# Editing a minibinder against a heme-degrading domain-containing protein

The target was a heme-degrading domain-containing protein from Eubacteriales.

Target sequence: MATDYQEAIRILSEQEKILQFDSFTSEDAWKLGNIMVEEIRNQGIDLTVSIRKMNGHIIFAYASEGANLNHQNWTDRKFNMVSYMECSSLLATARAHFLGRSLVEDFGLNYEEYKLCGGGFPIRVNGCMTHVITVSALAHEKDHAFIVGCLEKFLGKKAPAMDMEIPML

Starting binder sequence: SLTPEERKAEAARLLEEAYKELEKQMGPENAARVKELAEEYKKIRNKDSEAALDLKWEIFAIFLEKKVDKNLSRTFFLALIR

This is the structural model for those sequences.
């Protein structure tokens, strides 16, 4: 059965609507980062994590023992995609599928710097993107789900799950 | 280095040049529609992110339909989000 990208867009949009912040400080980044590290350890997975201000300043970073520079390079590409599309990178990917287009090529962007895949998520304070969370090393849909799960824990909120297959572009 | 005000002024200048090029590539009616959507996007982007994103994607759709030059598309959207 083909993926219902209109439904995927609805679910992913709802996740971003629910998972917002009243404020986000460096102390919040440390606390959220520690939730992510603990979850990496609990799941026994390898993951690279960063939290960056919109200008690119990294205020939290962690790399599990099995993570490597390639995973870091992927987080850079996801950061750029969230910054450009102003939504989670999986939502941007679902919208690209819905349009039937490669938005990277269509807008003259460079695949070395931008990638349509999950694992980037905006931190919004009062509707304004202030930071981006990126993770890499899992299947990209699972990278996205990892962020959502950690945000749910941090915020004490529940968002709809994304279970659909959304091939990266 | 540029101040925040200088960066906004540079973005506004780039958008104005982009609108002139858009008129050439898609005609004045479609370029005026893009400008209308972009102005509404800027008004609401920090108040209603979902509505703002829908406006941005509507602009994307026009650019794709009218086969706007890739370099112009890149310049326009980078300036728009500043």
């Amino acid at each position: 059965m083909a993926t219902d990208y209109q439904e995927a867009i609805r679910i992913l949009s709802e996740q971003e609507k629910i998972l917002q912040f009243d404020s986000f400080t460096s102390e919040d980044a440390w606390k959220l980062g520690n939730i992510m590290v603990e979850e990496i350890r609990n799941q026994g997975i390898d993951l690279t994590v960063s939290i960056r201000k919109m200008n690119g300043h990294i205020i939290f970073a962690y790399a599990s023992e099995g993570a490597n520079l390639n995973h870091q390079n992927w987080t850079d590409r996801k950061f750029n995609m969230v910054s450009y599309m102003e939504c989670s990178s999986l939502l941007a990917t679902a919208r690209a599928h819905f349009l039937g287009r490669s938005l990277v090529e269509d807008f003259g962007l460079n695949y070395e710097e931008y990638k349509l895949c999950g694992g980037g998520f905006p931190i919004r304070v009062n509707g304004c993107m202030t930071h981006v969370i990126t993770v890499s090393a899992l299947a990209h849909e699972k990278d996205h789900a990892f962020i959502v799960g950690c945000l749910e824990k941090f915020l004490g909120k529940k968002a709809p799950a994304m279970d659909m297959e959304i091939p990266m572009l | 280095s540029l101040t925040p005000e200088e960066r906004k002024a540079e973005a506004a200048r780039l958008l104005e040049e982009a609108y002139k090029e858009l008129e050439k590539q898609m005609g004045p009616e479609n370029a005026a529609r893009v400008k209308e959507l972009a102005e509404e996007y800027k008004k609401i982007r920090n108040k209603d992110s979902e509505a703002a994103l829908d406006l941005k994607w509507e602009i994307f759709a026009i650019f794709l339909e009218k086969k706007v030059d890739k370099n112009l598309s890149r310049t326009f959207f980078l300036a728009l989000i500043r």

All structures and outcomes here were computed rather than measured, and real binding may differ.

## Around target Glu86 and Phe107

Tyrosine 41 to lysine in the binder was predicted to weaken binding greatly relative to the starting design, which served as the reference. Tyr41, on the binder's second helix, had hydrogen-bonded to Glu86 in a target loop. Lysine could in principle pair with that acid, but the mutant could not be placed reliably on the target. A positive charge was apparently no substitute for a hydroxyl on a rigid ring, and the edit was dropped.

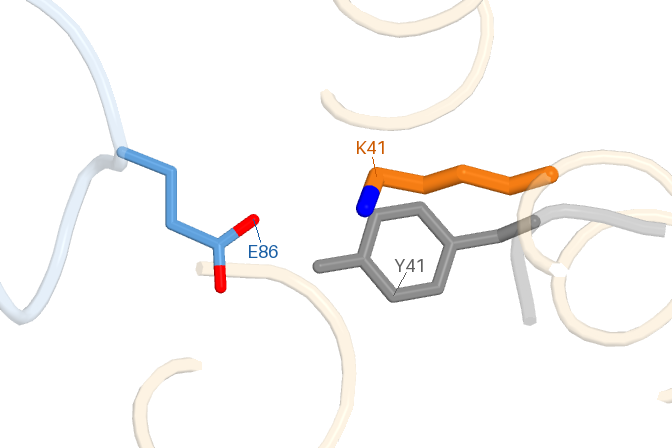
Tyrosine 41 to lysine, overlaid on the reference pose near target Glu86, with the old side chain gray, the new one orange and the target blue. In every panel, a dashed line is a polar contact in that particular model; the text follows the consensus of the predictions, so the two can differ.

The serine 73 to arginine mutant had predicted binding on par with the reference. Ser73, on the binder's fourth helix, had rested against target Phe107. Arginine instead hydrogen-bonded to the backbone of target Asp106, while binder Lys70 lost its packing against target Glu105. The gain and losses may have cancelled, and serine stayed.

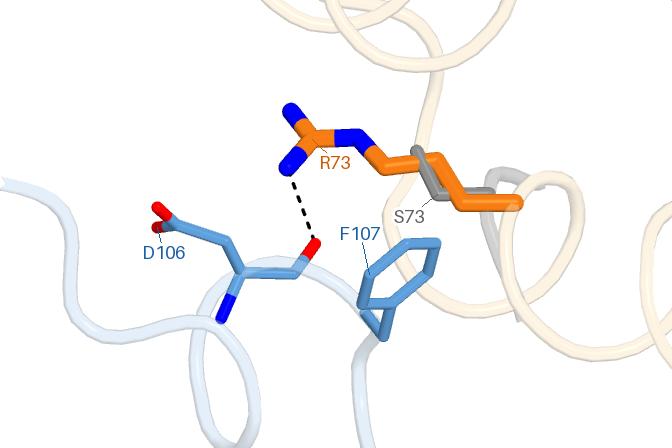
Serine 73 to arginine, with target Asp106 and Phe107.

Changing arginine 45 to asparagine severely compromised predicted affinity. Arg45, a helical turn from Tyr41 in the binder, had formed a salt bridge with target Glu86. Asparagine is shorter and neutral, so it probably lacked both the reach and the charge for that role. No dependable binding geometry emerged, and arginine was retained.

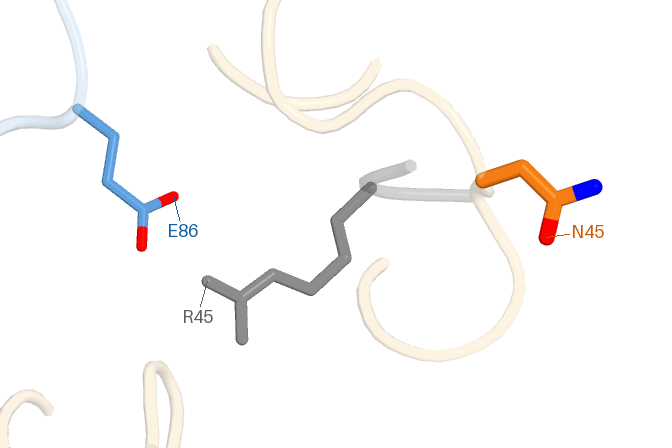
Arginine 45 to asparagine, overlaid on the reference pose near target Glu86.

After the edit of phenylalanine 60 to methionine, computed affinity increased greatly. Both side chains, projecting from the binder's third helix, lay against target Met85 and Phe107. Elsewhere, binder Ser49 lost a packing contact with target Arg124, so the contacts did not explain the gain. Flexible methionine may have fitted this hydrophobic patch more comfortably than a rigid ring. The Met60 mutant became the reference.

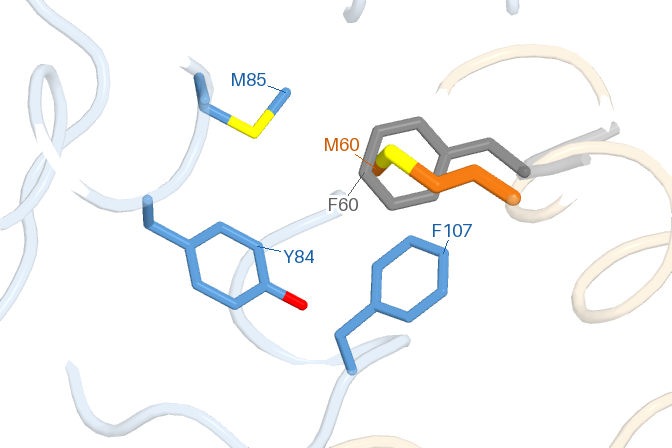
Phenylalanine 60 to methionine, with target Tyr84, Met85 and Phe107.

The binder bearing tyrosine 41 to leucine was expected to hold the target far less well than the new reference. There, Tyr41 both hydrogen-bonded to target Glu86 and leaned against it. Leucine offered hydrophobic bulk without a hydroxyl, and the mutant's position on the target was uncertain. Together with the lysine result, this suggested that the site needed tyrosine's ring, its polar tip or both. Tyr41 was kept.

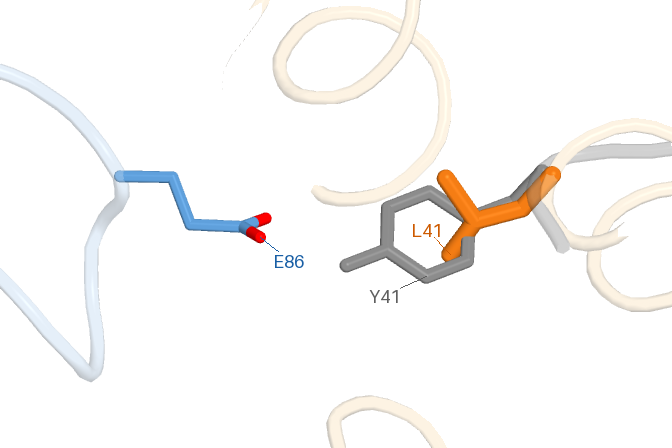
Tyrosine 41 to leucine, superimposed on the reference pose beside target Glu86.

## The surface around target Tyr84 and Met85

Isoleucine 81 to phenylalanine, near the end of the binder's fourth helix, sharply weakened modelled binding. Both residues contacted target Tyr84, and binder Lys56 even gained packing against target Glu86. The contacts gave no clear cause, although the larger ring may have been awkward to accommodate beside the target's tyrosine. The edit was discarded.

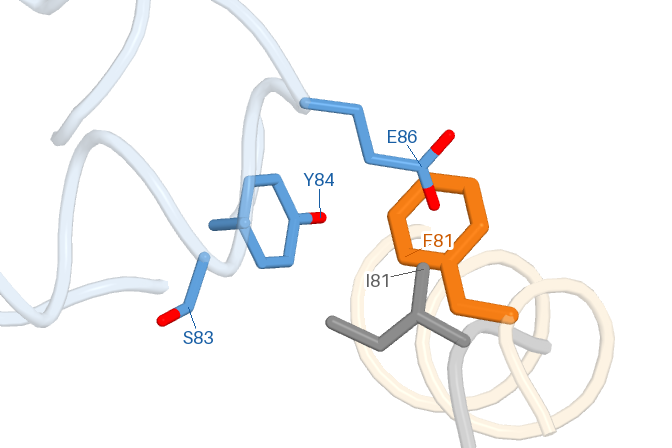
Isoleucine 81 to phenylalanine, with target Ser83, Tyr84 and Glu86.

For the leucine 78 to asparagine mutant, predicted binding was far weaker than that of the reference. Leu78, also on the binder's fourth helix, had covered part of target Tyr84. With asparagine, no convincing complex was obtained. A small polar amide was probably a poor partner for the aromatic surface, and leucine remained.

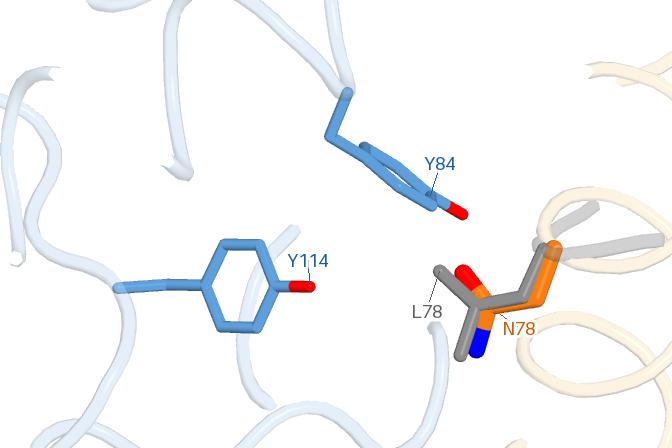
Leucine 78 to asparagine, overlaid on the reference pose with target Tyr84 and Tyr114.

The methionine 60 to glutamine edit cut predicted affinity steeply. Binder Met60 had nestled against target Met85 and Phe107, whereas the mutant had no trustworthy placement. Glutamine resembles methionine in length and flexibility, but its amide is costly to bury without hydrogen-bond partners. Flexibility alone therefore seemed insufficient, and the position probably needed a nonpolar side chain too. Met60 was carried forward.

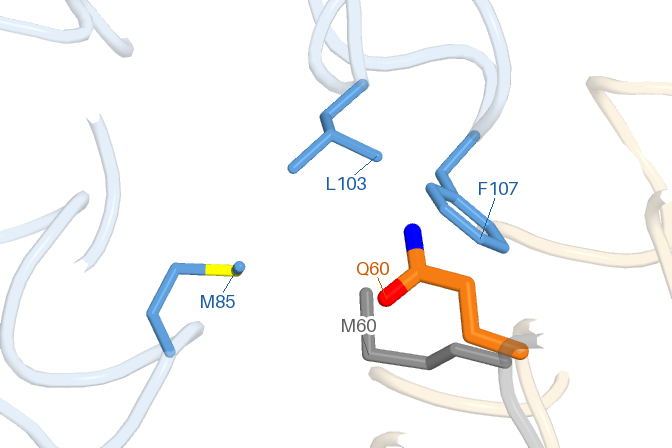
Methionine 60 to glutamine, superimposed on the reference pose with target Met85, Leu103 and Phe107.

Following leucine 78 to valine, expected affinity decreased. Leucine had packed against target Tyr84, but the shorter valine only grazed it, and binder Arg74 lost its packing against target Gly108. The penalty was milder than with asparagine, suggesting that hydrophobic character helped here but that leucine's reach also mattered. The reference was unchanged.

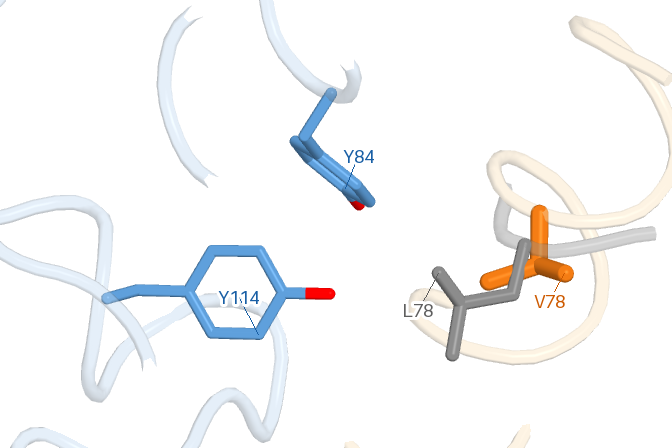
Leucine 78 to valine, with target Tyr84 and Tyr114.

With phenylalanine 77 changed to leucine, the binder was predicted to stick less well than the reference. At this fourth-helix position, both side chains touched target Tyr84 and Phe107, though leucine presumably filled the space between those rings less fully.

Contacts also shifted farther away. Binder Leu53 and Asp54 picked up target Arg95, and binder Phe63 met target Phe107. However, binder Tyr41 lost its packing against target Glu86, and binder Ser49 lost hydrogen bonds to target Arg124 and the Gly127 backbone. The binder may have settled differently around the smaller residue, and Phe77 was retained.

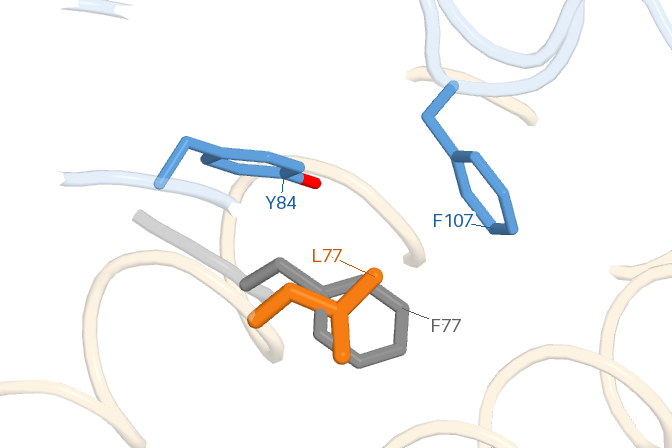
Phenylalanine 77 to leucine, with target Tyr84 and Phe107.

## Along the binder's third helix

Leucine 53 to proline in the binder greatly weakened computed binding. Leu53 had lain against target Glu86, which proline scarcely reached. Binder Lys56 lost its salt bridge to that glutamate, and binder Ser49 lost hydrogen bonds to target Arg124 and the Gly127 backbone. Ser49 gained packing against Gly127, and binder Asp54 paired with target Arg95, but these did not compensate. Proline lacks a backbone amide hydrogen and may have distorted the helix, displacing its neighbors. The edit was dropped.

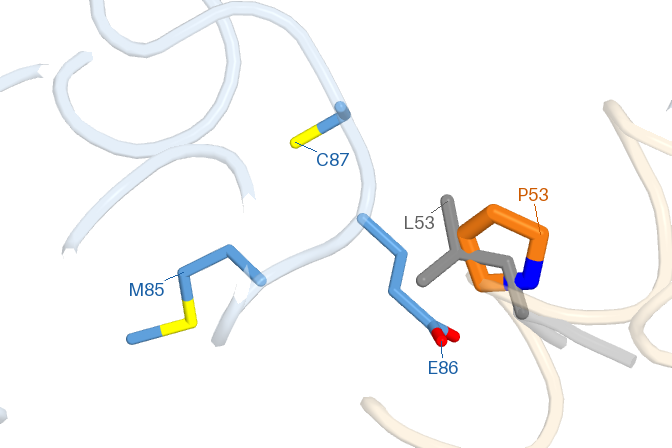
Leucine 53 to proline, with target Met85, Glu86 and Cys87.

The glutamate 50 to phenylalanine mutant showed stronger predicted binding than the reference. Binder Glu50 had formed a salt bridge with target Lys17 in the starting design, but in the Met60 reference it merely rested against it. Phenylalanine kept that contact and extended to target Glu16, Gln20 and Arg124, spanning a helix and a strand. Although these residues have polar tips, their carbon stems can support a flat ring, which plausibly accounted for the gain. This mutant, carrying Phe50 and Met60, became the reference.

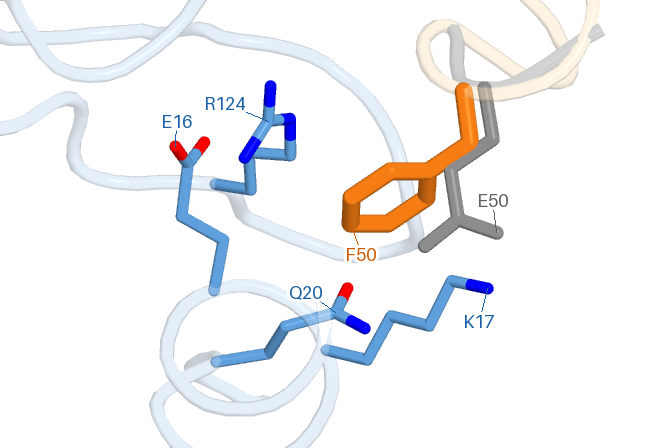
Glutamate 50 to phenylalanine, with target Glu16, Lys17, Gln20 and Arg124.

Changing serine 49 to proline left modelled affinity about the same. Binder Ser49 had hydrogen-bonded to target Arg124 and the Gly127 backbone, whereas proline simply sat against Gly127. Binder Asn46, Asp54 and Trp57 gained contacts with target Cys128, Arg95 and Ala96, respectively, while binder Tyr41, Phe50 and Leu53 lost some packing. Proline is generally better tolerated at the start of a helix than within it, which may explain the contrast with position 53. With no clear benefit, serine stayed.

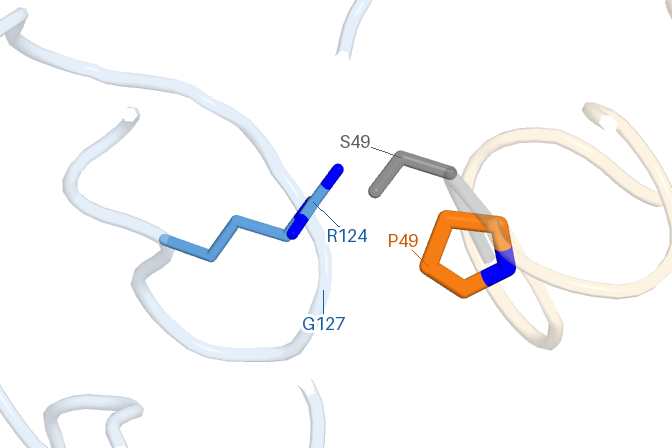
Serine 49 to proline, with target Arg124 and Gly127.

After alanine 61 to glutamate, predicted affinity was roughly maintained. Binder Ala61 had made no consistent contact with the target. Glutamate reached target Leu99, and binder Asn46 gained contact with target Cys128. A charged side chain beside a leucine probably offered little net benefit despite the added contact, and the edit was not adopted.

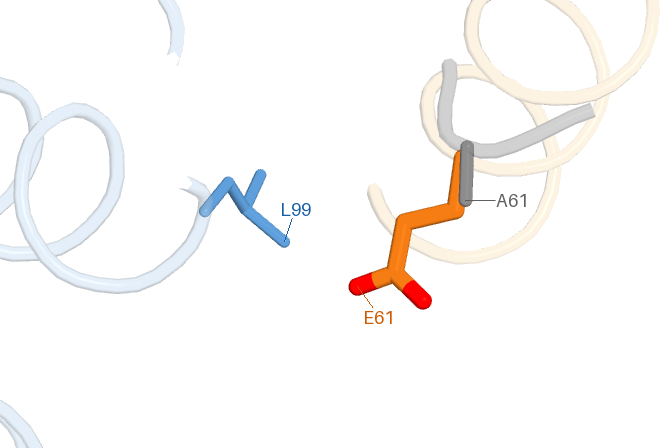
Alanine 61 to glutamate, with target Leu99.

The binder carrying serine 49 to phenylalanine was expected to bind less well than the reference. The ring lay against target Gln20, Arg124 and Gly127, replacing serine's hydrogen bonds. Neighboring binder Phe50 lost target Gln20 and Arg124 and picked up target Ser13, suggesting that the two rings competed for one surface. Binder Tyr41 also lost packing against target Glu86, and new contacts from binder Asn46 and Asp54 did not make up the difference. Ser49 was kept.

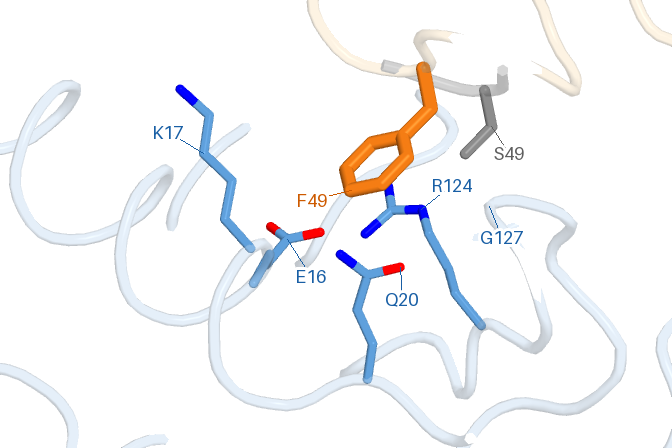
Serine 49 to phenylalanine, with target Glu16, Lys17, Gln20, Arg124 and Gly127.

## The binder's second helix and target Glu86

Tyrosine 41 to lysine, now in the binder containing Phe50 and Met60, greatly weakened predicted binding. This time the complex showed lysine forming a salt bridge with target Glu86 in place of tyrosine's hydrogen bond and packing. However, binder Arg45 lost its own bridge to Glu86, and binder Ser49 lost hydrogen bonds to target Arg124 and Gly127. Added contacts from binder Asp54, Trp57 and Leu64 did not offset this. Lysine may have competed for an acid already served by binder Arg45 and Lys56. Since neutral leucine had also fared badly, losing tyrosine itself was the likelier shared cause. The edit was rejected.

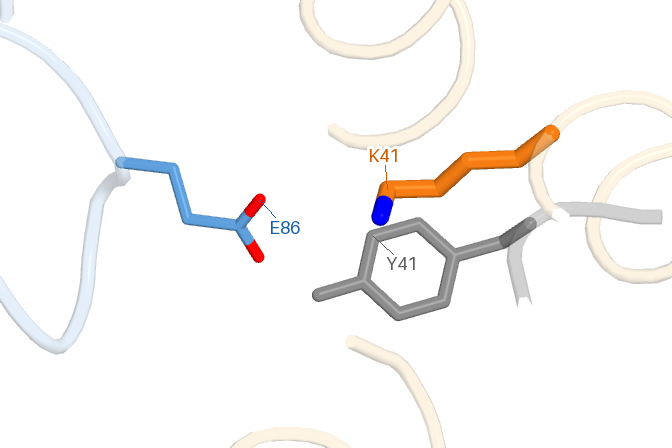
Tyrosine 41 to lysine, with target Glu86.

## The interface as a whole

The best design combined phenylalanine 60 to methionine with glutamate 50 to phenylalanine. It was predicted to bind far better than the starting design, and its interface was modelled with confidence.

Final binder sequence: SLTPEERKAEAARLLEEAYKELEKQMGPENAARVKELAEEYKKIRNKDSFAALDLKWEIMAIFLEKKVDKNLSRTFFLALIR

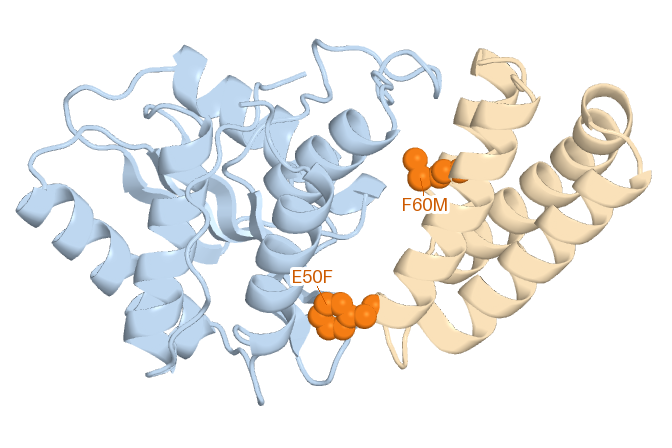
The final complex, with the target pale blue, the binder pale orange and the edited side chains Phe50 and Met60 as orange spheres.

The predictions favored a closely fitted hydrophobic surface over target Tyr84, Met85 and Phe107. On the binder, that meant flexible, nonpolar methionine at 60, an aromatic ring at 77, leucine's reach at 78 and isoleucine rather than a larger ring at 81. Binder Trp57, Phe63 and Leu64 extended this surface, though their preferences went untested.

Around target Glu86, the predictions favored binder Tyr41 as a hydrogen-bond partner and long, positive Arg45 as a salt-bridge partner, with Leu53 and the unedited Lys56 alongside. Near target Lys17 and Arg124, they favored a ring at binder position 50 next to a compact residue at 49, either serine or proline.

The changes to avoid, by these predictions, were polar amides in the hydrophobic patch, smaller side chains at 77 or 78, proline within the third helix, a competing ring at 49, and giving up Tyr41 or Arg45. A new contact alone was a poor guide, since several mutants gained one without any rise in predicted affinity.